# Side-chain swaps in an antibody against the MutS2 Smr domain

The target is the Smr domain of endonuclease MutS2 from Gemmatimonas aurantiaca.

Target sequence: VDVRGLRVDEVDDQVLQALDAAVRNDLRELRIIHGKGTGALRSRVSEMLKKDTRVTGFRLGAWNEGGAGVTVAELA

Starting antibody Fv, with VH and VL each numbered sequentially: VH: QVQLQESGPGLVKPSQTLSLTCSFSGFSDLKRGLAAGWIRQPSGKGLEWLAHIDRNDEKYYNPSLKSRLTISKDTSKNQVSLKITSVTAADTAVYFCAHIAFDGEQFDYWGQGTLVTVSS VL: DIQMTQSTSSLSASVGDRVTITCRASQSVDDRLNWYQQKPGKAVKLLIYYATELQSGVPSRFSGSGSGTDYTLTISSLQQEDFATYFCQQEYDLPFTFGQGTKLEIK

A model of the two together, with the target as the first chain:
């Protein structure tokens, strides 16, 4: 899911919908594109992932996953 | 609050298998799964990452020791174990276990370490 | 393998000093750089992750900076308890690798 260009208060619905879809489709991970910027979008995404019980961990993307502008959420 | 405790043999003879266990308690994320790894430090030398296992049981090994390492997890006991086969004097080190953060891959809490000496 | 180099192996300083410790990677690690503190006989402590993020419970006198290949740990006002060895570590690519350490000693 790509949340670049969204305001921080708009991010929640997009991330939640993407998590729901990924879980319903039995995906093991979800890539969330937030960009580097000021870090505000990354911080909001991190807050959501820490609270969602379907998430088993998350990290910044590797070089082939979009790097620090991407968070990869691991799903159970 | 959080506790990690390594358990190991202290002394191992060359060519034998080194077995280590780490127990975890007090971590709030244990109910969401255990992710942990092993790092070693020879006397007076730097730190070397050996292996880790994530909350989805994916295993990652240092290729320099690859075929000699086995990491495993017992979720019911909150334990992670490491085996190193065919040990030599080069495997003498302090062995640390470490917890892997929920929000990253960093080793956010470490045990005190356990010394393992390989000697005939 | 990504090599991590801490050009200074030992550094002497006094309580109250501003101290900087540097770390260079053999290739860009895209801010996937952690700093650890080690004291003899004690558990290693994570200080900084993702180059600049302060670990919970770590005093605010510690900070991290840098990008690409060059990273710095700063202690803004050195305290007695800060005498230790400091390691950088990259988590950009496997195998994860550490710098050789910088020992900070009291003057």
């Amino acid at each position: 899911v790509d949340v670049r260009g969204l305001r921080v208060d708009e991010v929640d619905d997009q991330v939640l919908q993407a998590l729901d879809a990924a879980v319903r489709n039995d995906l093991r991970e979800l890539r969330i594109i937030h960009g580097k910027g000021t870090g505000a979008l990354r911080s909001r995404v991190s807050e959501m992932l820490k609270k969602d019980t379907r998430v088993t961990g998350f990290r910044l993307g590797a070089w082939n996953e979009g790097g620090a502008g991407v968070t990869v959420a691991e799903l159970a | 609050q959080v506790q990690l405790q390594e358990s190991g043999p202290g002394l191992v003879k060359p060519s034998q298998t080194l077995s280590l266990t780490c127990s975890f308690s007090g971590f709030s994320d244990l109910k969401r799964g255990l992710a942990a790894g092993w790092i070693r430090q020879p006397s007076g030398k730097g730190l070397e990452w050996l292996a880790h296992i994530d909350r989805n049981d994916e295993k990652y090994y240092n290729p320099s020791l690859k075929s000699r390492l086995t990491i495993s997890k017992d979720t019911s006991k909150n334990q992670v174990s490491l085996k190193i086969t065919s040990v030599t004097a080069a495997d003498t080190a302090v062995y640390f276990c470490a917890h892997i953060a929920f929000d990253g891959e960093q080793f956010d809490y470490w045990g005190q370490g356990t010394l393992v000496t390989v000697s005939s | 393998d990504i090599q991590m180099t801490q050009s200074t192996s030992s550094l002497s300083a006094s309580v109250g000093d501003r101290v900087t410790i540097t770390c260079r990677a053999s290739q860009s690690v895209d801010d996937r750089l952690n700093w650890y503190q080690q004291k003899p006989g004690k558990a290693v402590k994570l200080l900084i992750y993702y180059a600049t993020e302060l670990q919970s419970g770590v005093p605010s006198r510690f900070s991290g900076s840098g990008s690409g290949t060059d990273y710095t740990l700063t202690i803004s006002s050195l305290q007695q308890e800060d005498f230790a060895t400091y390691f950088c570590q990259q988590e950009y690519d496997l195998p994860f690798t550490f710098g050789q350490g910088t020992k900070l000693e009291i003057k």

All structures and outcomes here are computed predictions, and none comes from a binding experiment.

## 1. VH R32Y

VH Arg32, in CDR-H1, hydrogen-bonds to the target backbone at Lys50, Asp52 and Val55. With tyrosine in its place, predicted affinity decreases, and the starting design remains the baseline. The mutant cannot be placed reliably. Tyrosine lacks arginine's array of hydrogen-bond donors, and here nothing appears to compensate.

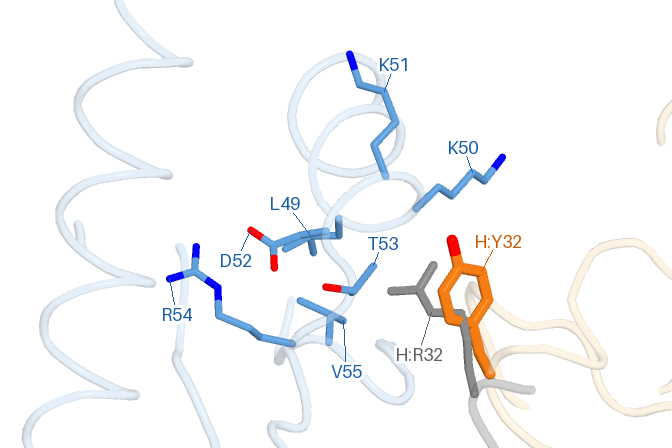
VH R32Y near target Lys50, Asp52 and Val55, with the old side chain gray, the new one orange and target residues blue. Each close-up shows one of several predicted models, with close polar atoms joined by dashes; the discussion ignores those that don't recur across predictions.

## 2. VH R32K + R55E + F102M

Alongside the VH Arg32 swap, this mutant replaces VH Arg55 (CDR-H2), which rests against target Thr56, and VH Phe102 (CDR-H3), which covers target Lys50 and Val55 through Phe58. It ranks lower. Its binding mode is uncertain, and the shorter cation, reversed charge and lost ring cannot be weighed separately.

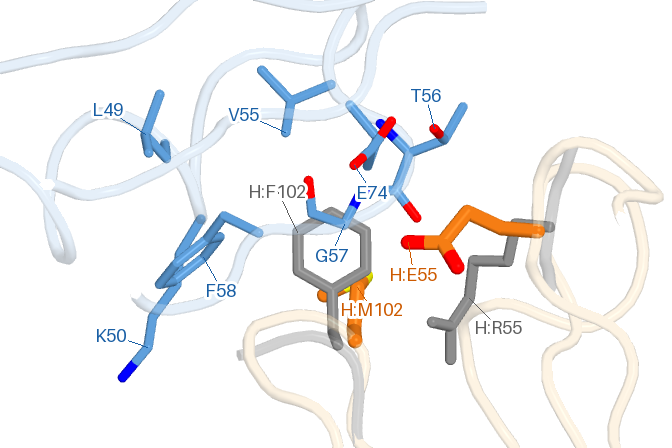
VH F102M and R55E, overlaid on the baseline pose, near target Thr56, Phe58 and Glu74.

## 3. VH F102I

Isoleucine replaces VH Phe102, which also shares a main-chain hydrogen bond with target Phe58. Predicted affinity is essentially unchanged, so the baseline stays. Isoleucine keeps that bond and the packing from target Thr56 through Phe58, but loses Lys50 and Val55, while VH Asp54 nears the like-charged target Glu74. An aromatic ring seems dispensable here.

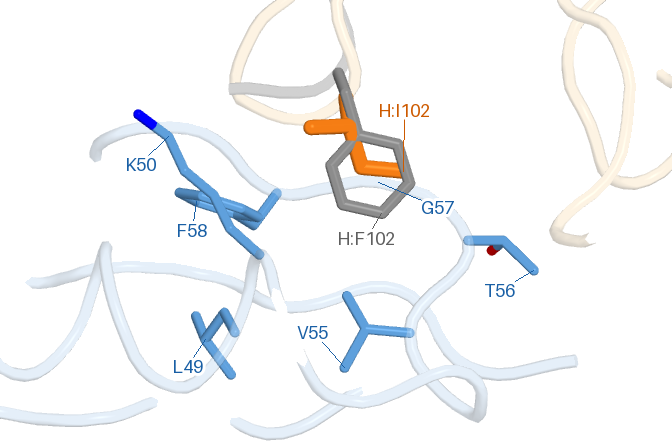
VH F102I beside target Thr56, Gly57 and Phe58.

## 4. VH F102V + E105D

Two CDR-H3 side chains shrink: VH Phe102, lying along the target strand, and VH Glu105, which grazes target Arg59. The mutant is a poorer predicted binder, with no dependable geometry. Valine may cover too little of the strand, though the aspartate could also contribute.

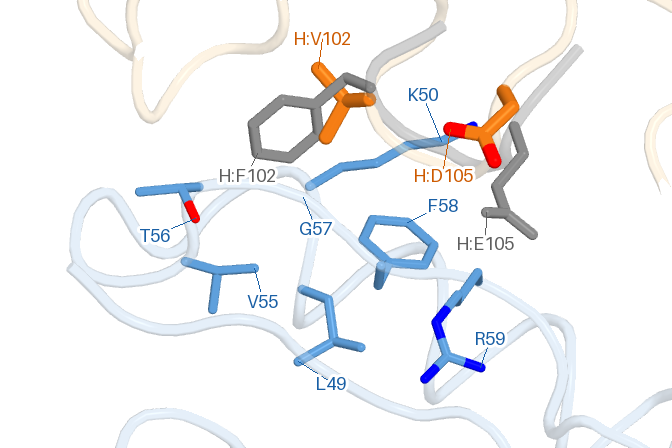
VH F102V + E105D near target Val55 through Arg59.

## 5. VH N56Y + VL V29I

VH Asn56 (CDR-H2) hydrogen-bonds to target Thr56 and the Leu75 backbone, whereas VL Val29 (CDR-L1) makes no lasting contact. Predicted affinity is lower after the swaps. The new contacts are uncertain, but a bulky ring may fit poorly where a small amide bonded.

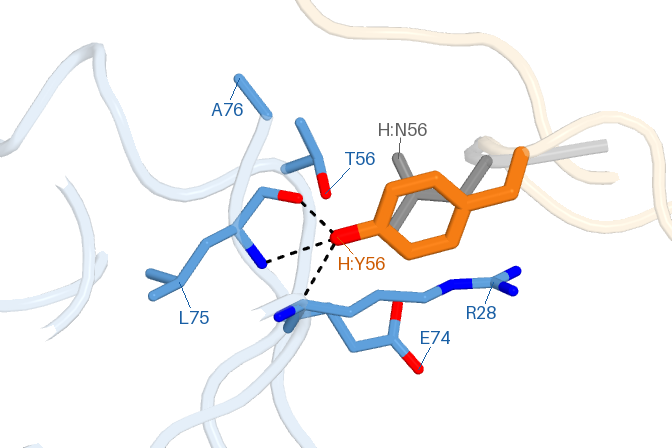
VH N56Y near target Arg28, Thr56 and Leu75.

## 6. VL D30I + R32F

In CDR-L1, VL Asp30 has no consistent partner, and VL Arg32 hydrogen-bonds to the backbone of target Gly61. Making both hydrophobic decreases predicted affinity. No reliable complex emerges, and phenylalanine's inability to supply that bond is one possible cause.

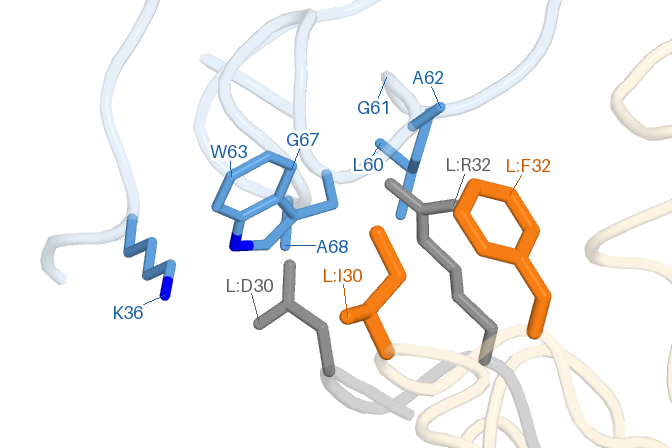
VL D30I + R32F near target Lys36, Gly61 and Ala68.

## 7. VH E105R

This swap reverses the charge of VH Glu105, which only brushes target Arg59. The mutant ranks higher and becomes the baseline. The new arginine lies close to target Arg59, a pairing that would ordinarily repel, so the contacts do not explain the gain.

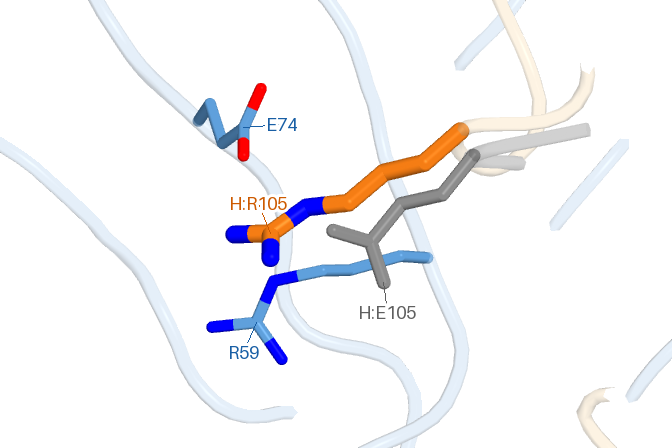
VH E105R with target Arg59 and Glu74.

## 8. VH R55Y

VH Arg55, lying against target Thr56, becomes tyrosine. Predicted affinity decreases sharply, and the binding mode is unresolved. The site may prefer a flexible, positive side chain to a rigid ring, although the old contact alone hardly accounts for so large a loss.

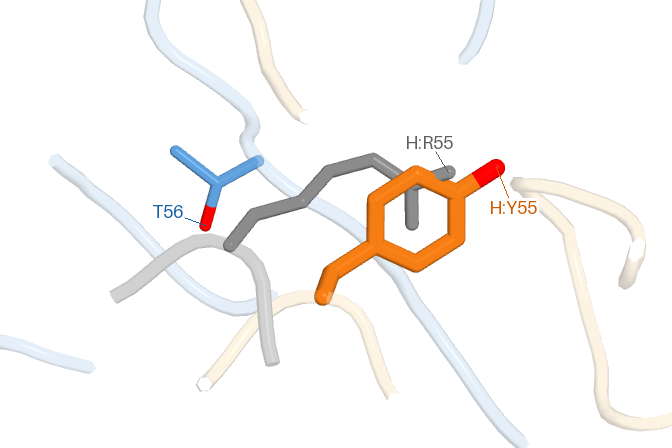
VH R55Y beside target Thr56.

## 9. VH D103P + VL R32K + VL Y92D

In the baseline, VH Asp103 (CDR-H3) touches target Phe58, VL Arg32 meets target Leu60 and Gly61, and VL Tyr92 (CDR-L3) leans on target Trp63. The triple mutant ranks far lower and has no trustworthy placement. Proline may distort the loop, and aspartate offers little surface to a tryptophan, but neither effect is isolated.

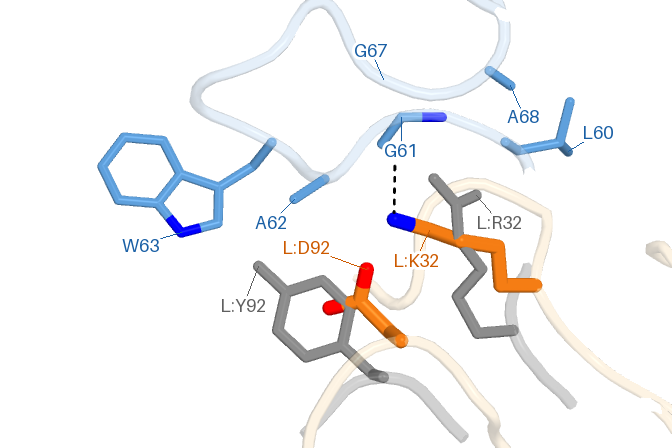
VL R32K and Y92D near target Leu60, Gly61 and Trp63.

## 10. VH D103S + R105Y + Q106N

These swaps all fall in CDR-H3, where VH Asp103 contacts target Phe58, VH Arg105 neighbors target Arg59, and VH Gln106 has no regular contact. The result is a much poorer predicted binder. Its structure is too uncertain to assign a cause, though losing the favorable arginine plausibly contributes.

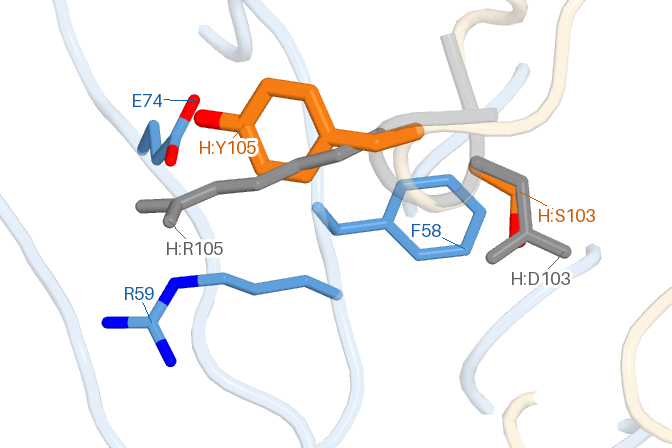
VH D103S and R105Y near target Phe58, Arg59 and Glu74.

## 11. VL Y50G

VL Tyr50, in CDR-L2, lies against target Leu60 and hydrogen-bonds to its backbone. With glycine there, predicted affinity is lower. The position no longer holds a contact, which suggests that tyrosine's combination of packing surface and polar tip is useful.

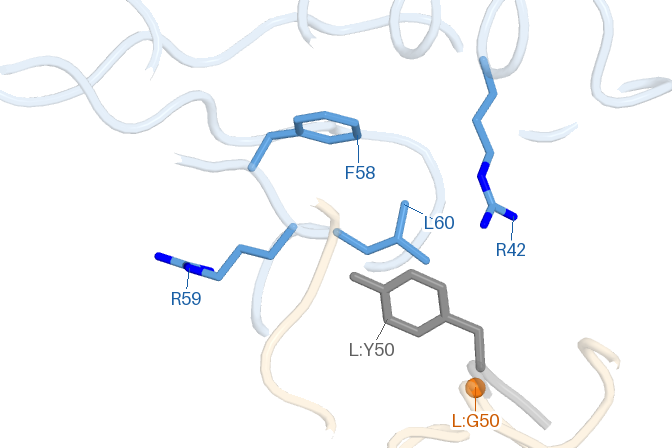
VL Y50G near target Arg42 and Leu60.

## 12. VH D103W + VL R32Q

Tryptophan replaces VH Asp103 beside target Phe58, and glutamine replaces VL Arg32 at target Leu60 and Gly61. Predicted affinity increases, and both swaps join the baseline.

Each position keeps its partners. Elsewhere, VL Asp30 gains a salt bridge to target Lys36 and a hydrogen bond to the Ala68 backbone, while VH Asp54 approaches the like-charged target Glu74. Tryptophan may suit the phenyl ring better, and glutamine may let CDR-L1 settle closer, but the credit cannot be divided.

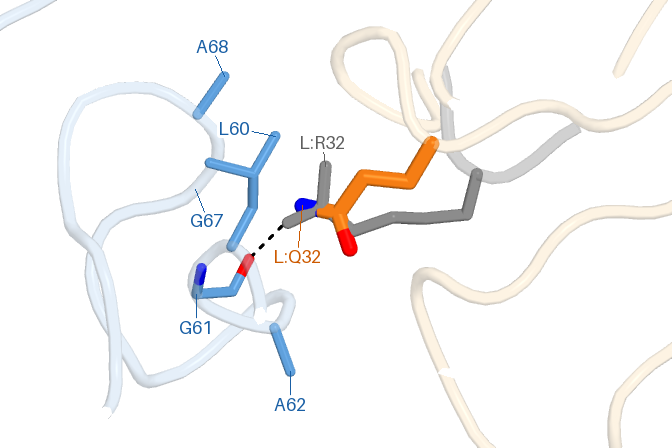
VL R32Q near target Leu60, Gly61 and Ala68.

## 13. VH R32Y + VH W103Y + VL Q32H

VH Arg32 still bonds to the target backbone at Lys50, Asp52 and Val55. VH Trp103 contacts target Phe58, and VL Gln32 contacts target Leu60 and Gly61. Swapping all three gives a better predicted binder, which becomes the baseline.

VH Tyr103 rests on target Phe58 and Arg59 and hydrogen-bonds to Arg42. VL His32 bonds to the target backbone at Leu60 and Gly61 and fits against Leu60 and Ala68. VH Tyr32 merely skims the target, and VH Asn56 loses its packing with target Thr56. Since VH R32Y alone ranked lower, the other swaps probably outweigh its cost or make it tolerable.

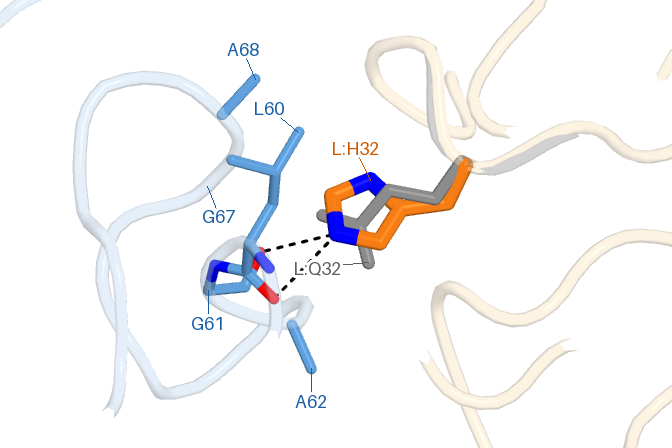
VL Q32H near target Leu60, Gly61 and Ala68.

## 14. VH F102G + VH G104V + VL Y50G

VH Phe102 and VH Gly104, both in CDR-H3, form main-chain hydrogen bonds with target Phe58, while VL Tyr50 holds target Leu60. Predicted affinity is far lower for this mutant.

The antibody shifts and those interactions disappear, as does the salt bridge from VH Glu58 to target Arg28. New bridges link VH Arg55 to target Glu74 and VL Asp31 to target Arg42, but apparently cannot replace the close fit along the strand.

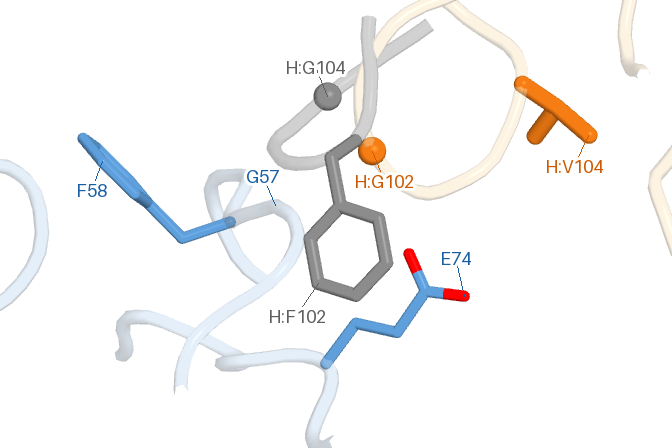
VH F102G and G104V near target Gly57, Phe58 and Glu74, with the baseline antibody overlaid on the new pose.

## 15. VH G104L + VL D30Y + VL H32T

This mutant alters VH Gly104 at target Phe58, VL Asp30 at target Lys36 and Ala68, and VL His32 at target Leu60, Gly61 and Ala68. It ranks far lower, and its orientation is ill-defined. Crowding by leucine, loss of the salt bridge and threonine's short reach are all plausible causes.

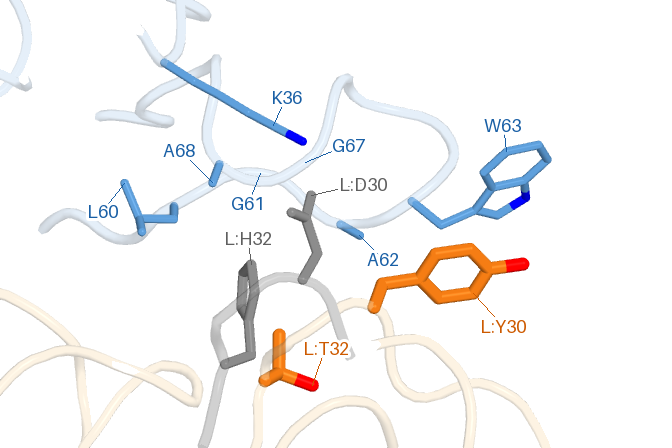
VL D30Y and H32T near target Lys36, Leu60, Gly61 and Ala68.

## 16. VH G104V

Here VH Gly104, bonded to the main chain of target Phe58, is swapped alone. Predicted affinity decreases steeply. No convincing complex is found, but the single swap suggests that this position needs glycine's small size or backbone freedom.

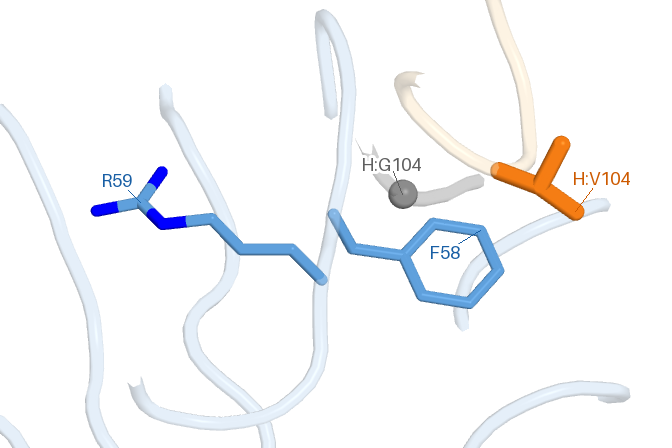
VH G104V, overlaid on the baseline pose, beside target Phe58 and Arg59.

## 17. VH N56D + VH Y103Q + VL D30T

VH Asn56 bonds to the backbone of target Leu75, VH Tyr103 engages target Arg42, Phe58 and Arg59, and VL Asp30 pairs with target Lys36. Their replacement yields a much poorer predicted binder, with unresolved contacts. An amide donor, an aromatic ring and a salt-bridging acid go together, and any could matter.

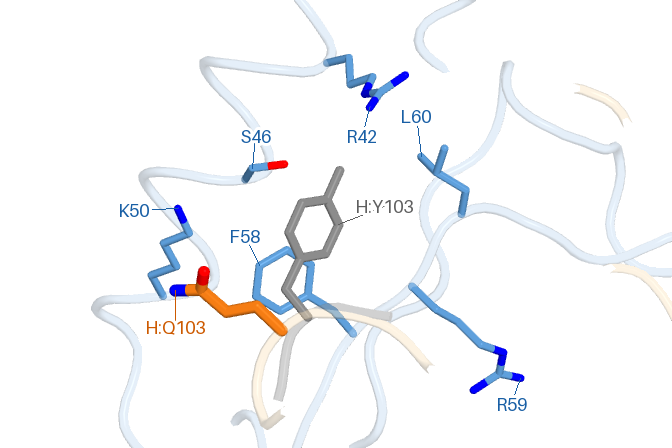
VH Y103Q, overlaid on the baseline pose, near target Arg42, Phe58 and Arg59.

## 18. VH R55P + VL D30E

Proline replaces VH Arg55 next to target Thr56, and glutamate replaces VL Asp30 at target Lys36 and Ala68. The mutant ranks far lower and cannot be positioned with confidence. Proline may strain CDR-H2, or the longer acid may fit poorly despite keeping its charge.

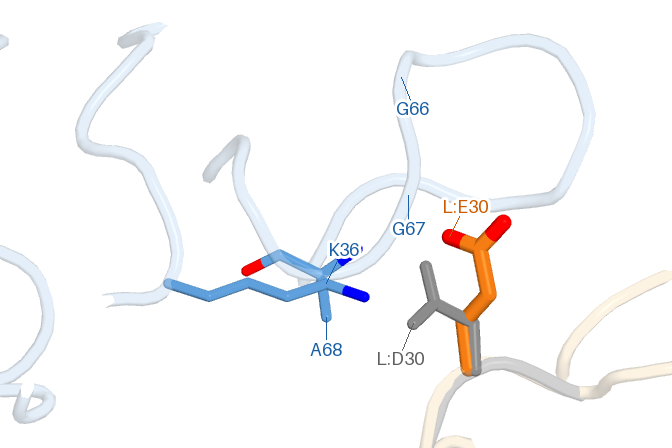
VL D30E, overlaid on the baseline pose, near target Lys36 and Ala68.

## The resulting design

Mutant 13 is the best overall and ranks far higher than the start. It carries VH R32Y + D103Y + E105R and VL R32H, and its interface is predicted with confidence.

Final sequence: VH: QVQLQESGPGLVKPSQTLSLTCSFSGFSDLKYGLAAGWIRQPSGKGLEWLAHIDRNDEKYYNPSLKSRLTISKDTSKNQVSLKITSVTAADTAVYFCAHIAFYGRQFDYWGQGTLVTVSS VL: DIQMTQSTSSLSASVGDRVTITCRASQSVDDHLNWYQQKPGKAVKLLIYYATELQSGVPSRFSGSGSGTDYTLTISSLQQEDFATYFCQQEYDLPFTFGQGTKLEIK

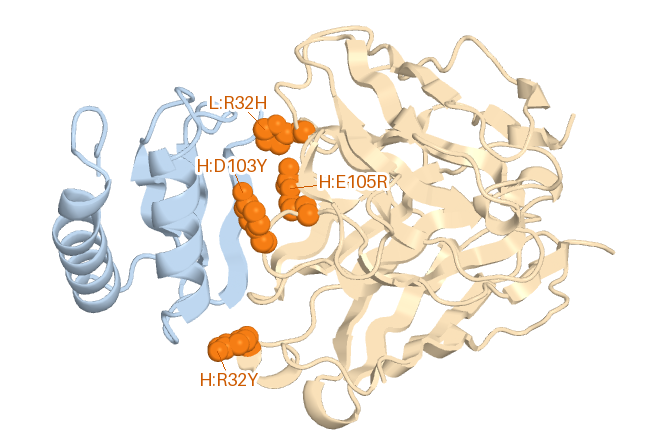
The final complex, with the target pale blue, the antibody pale orange and side chains that differ from the start as orange spheres.

## What the target asks of a binder

The predictions favor a CDR-H3 that pairs with the backbone of target Phe58. That calls for a sizeable hydrophobic residue at VH 102, either phenylalanine or isoleucine, and glycine at VH 104. The best designs have an aromatic at VH 103, where tyrosine also reaches target Arg42, although this choice is never tested alone. Arginine is preferred to glutamate at VH 105 and to tyrosine at VH 55, for less evident reasons.

On VL, the favored arrangement places Tyr50 and a hydrogen-bonding residue such as His32 along target Leu60 and Gly61, with VL Tyr92 against target Trp63. Acids meet the surrounding positive charges: VL Asp30 pairs with target Lys36, VL Glu53 with target Arg42, and VH Glu58 with target Arg28.

The clearest things to avoid are bulk at VH 104, tyrosine at VH 55 and removal of the VL Tyr50 side chain. Prolines in the contacting loops and hydrophobic replacements in CDR-L1 also look unfavorable in the predictions, though only on the evidence of combined swaps.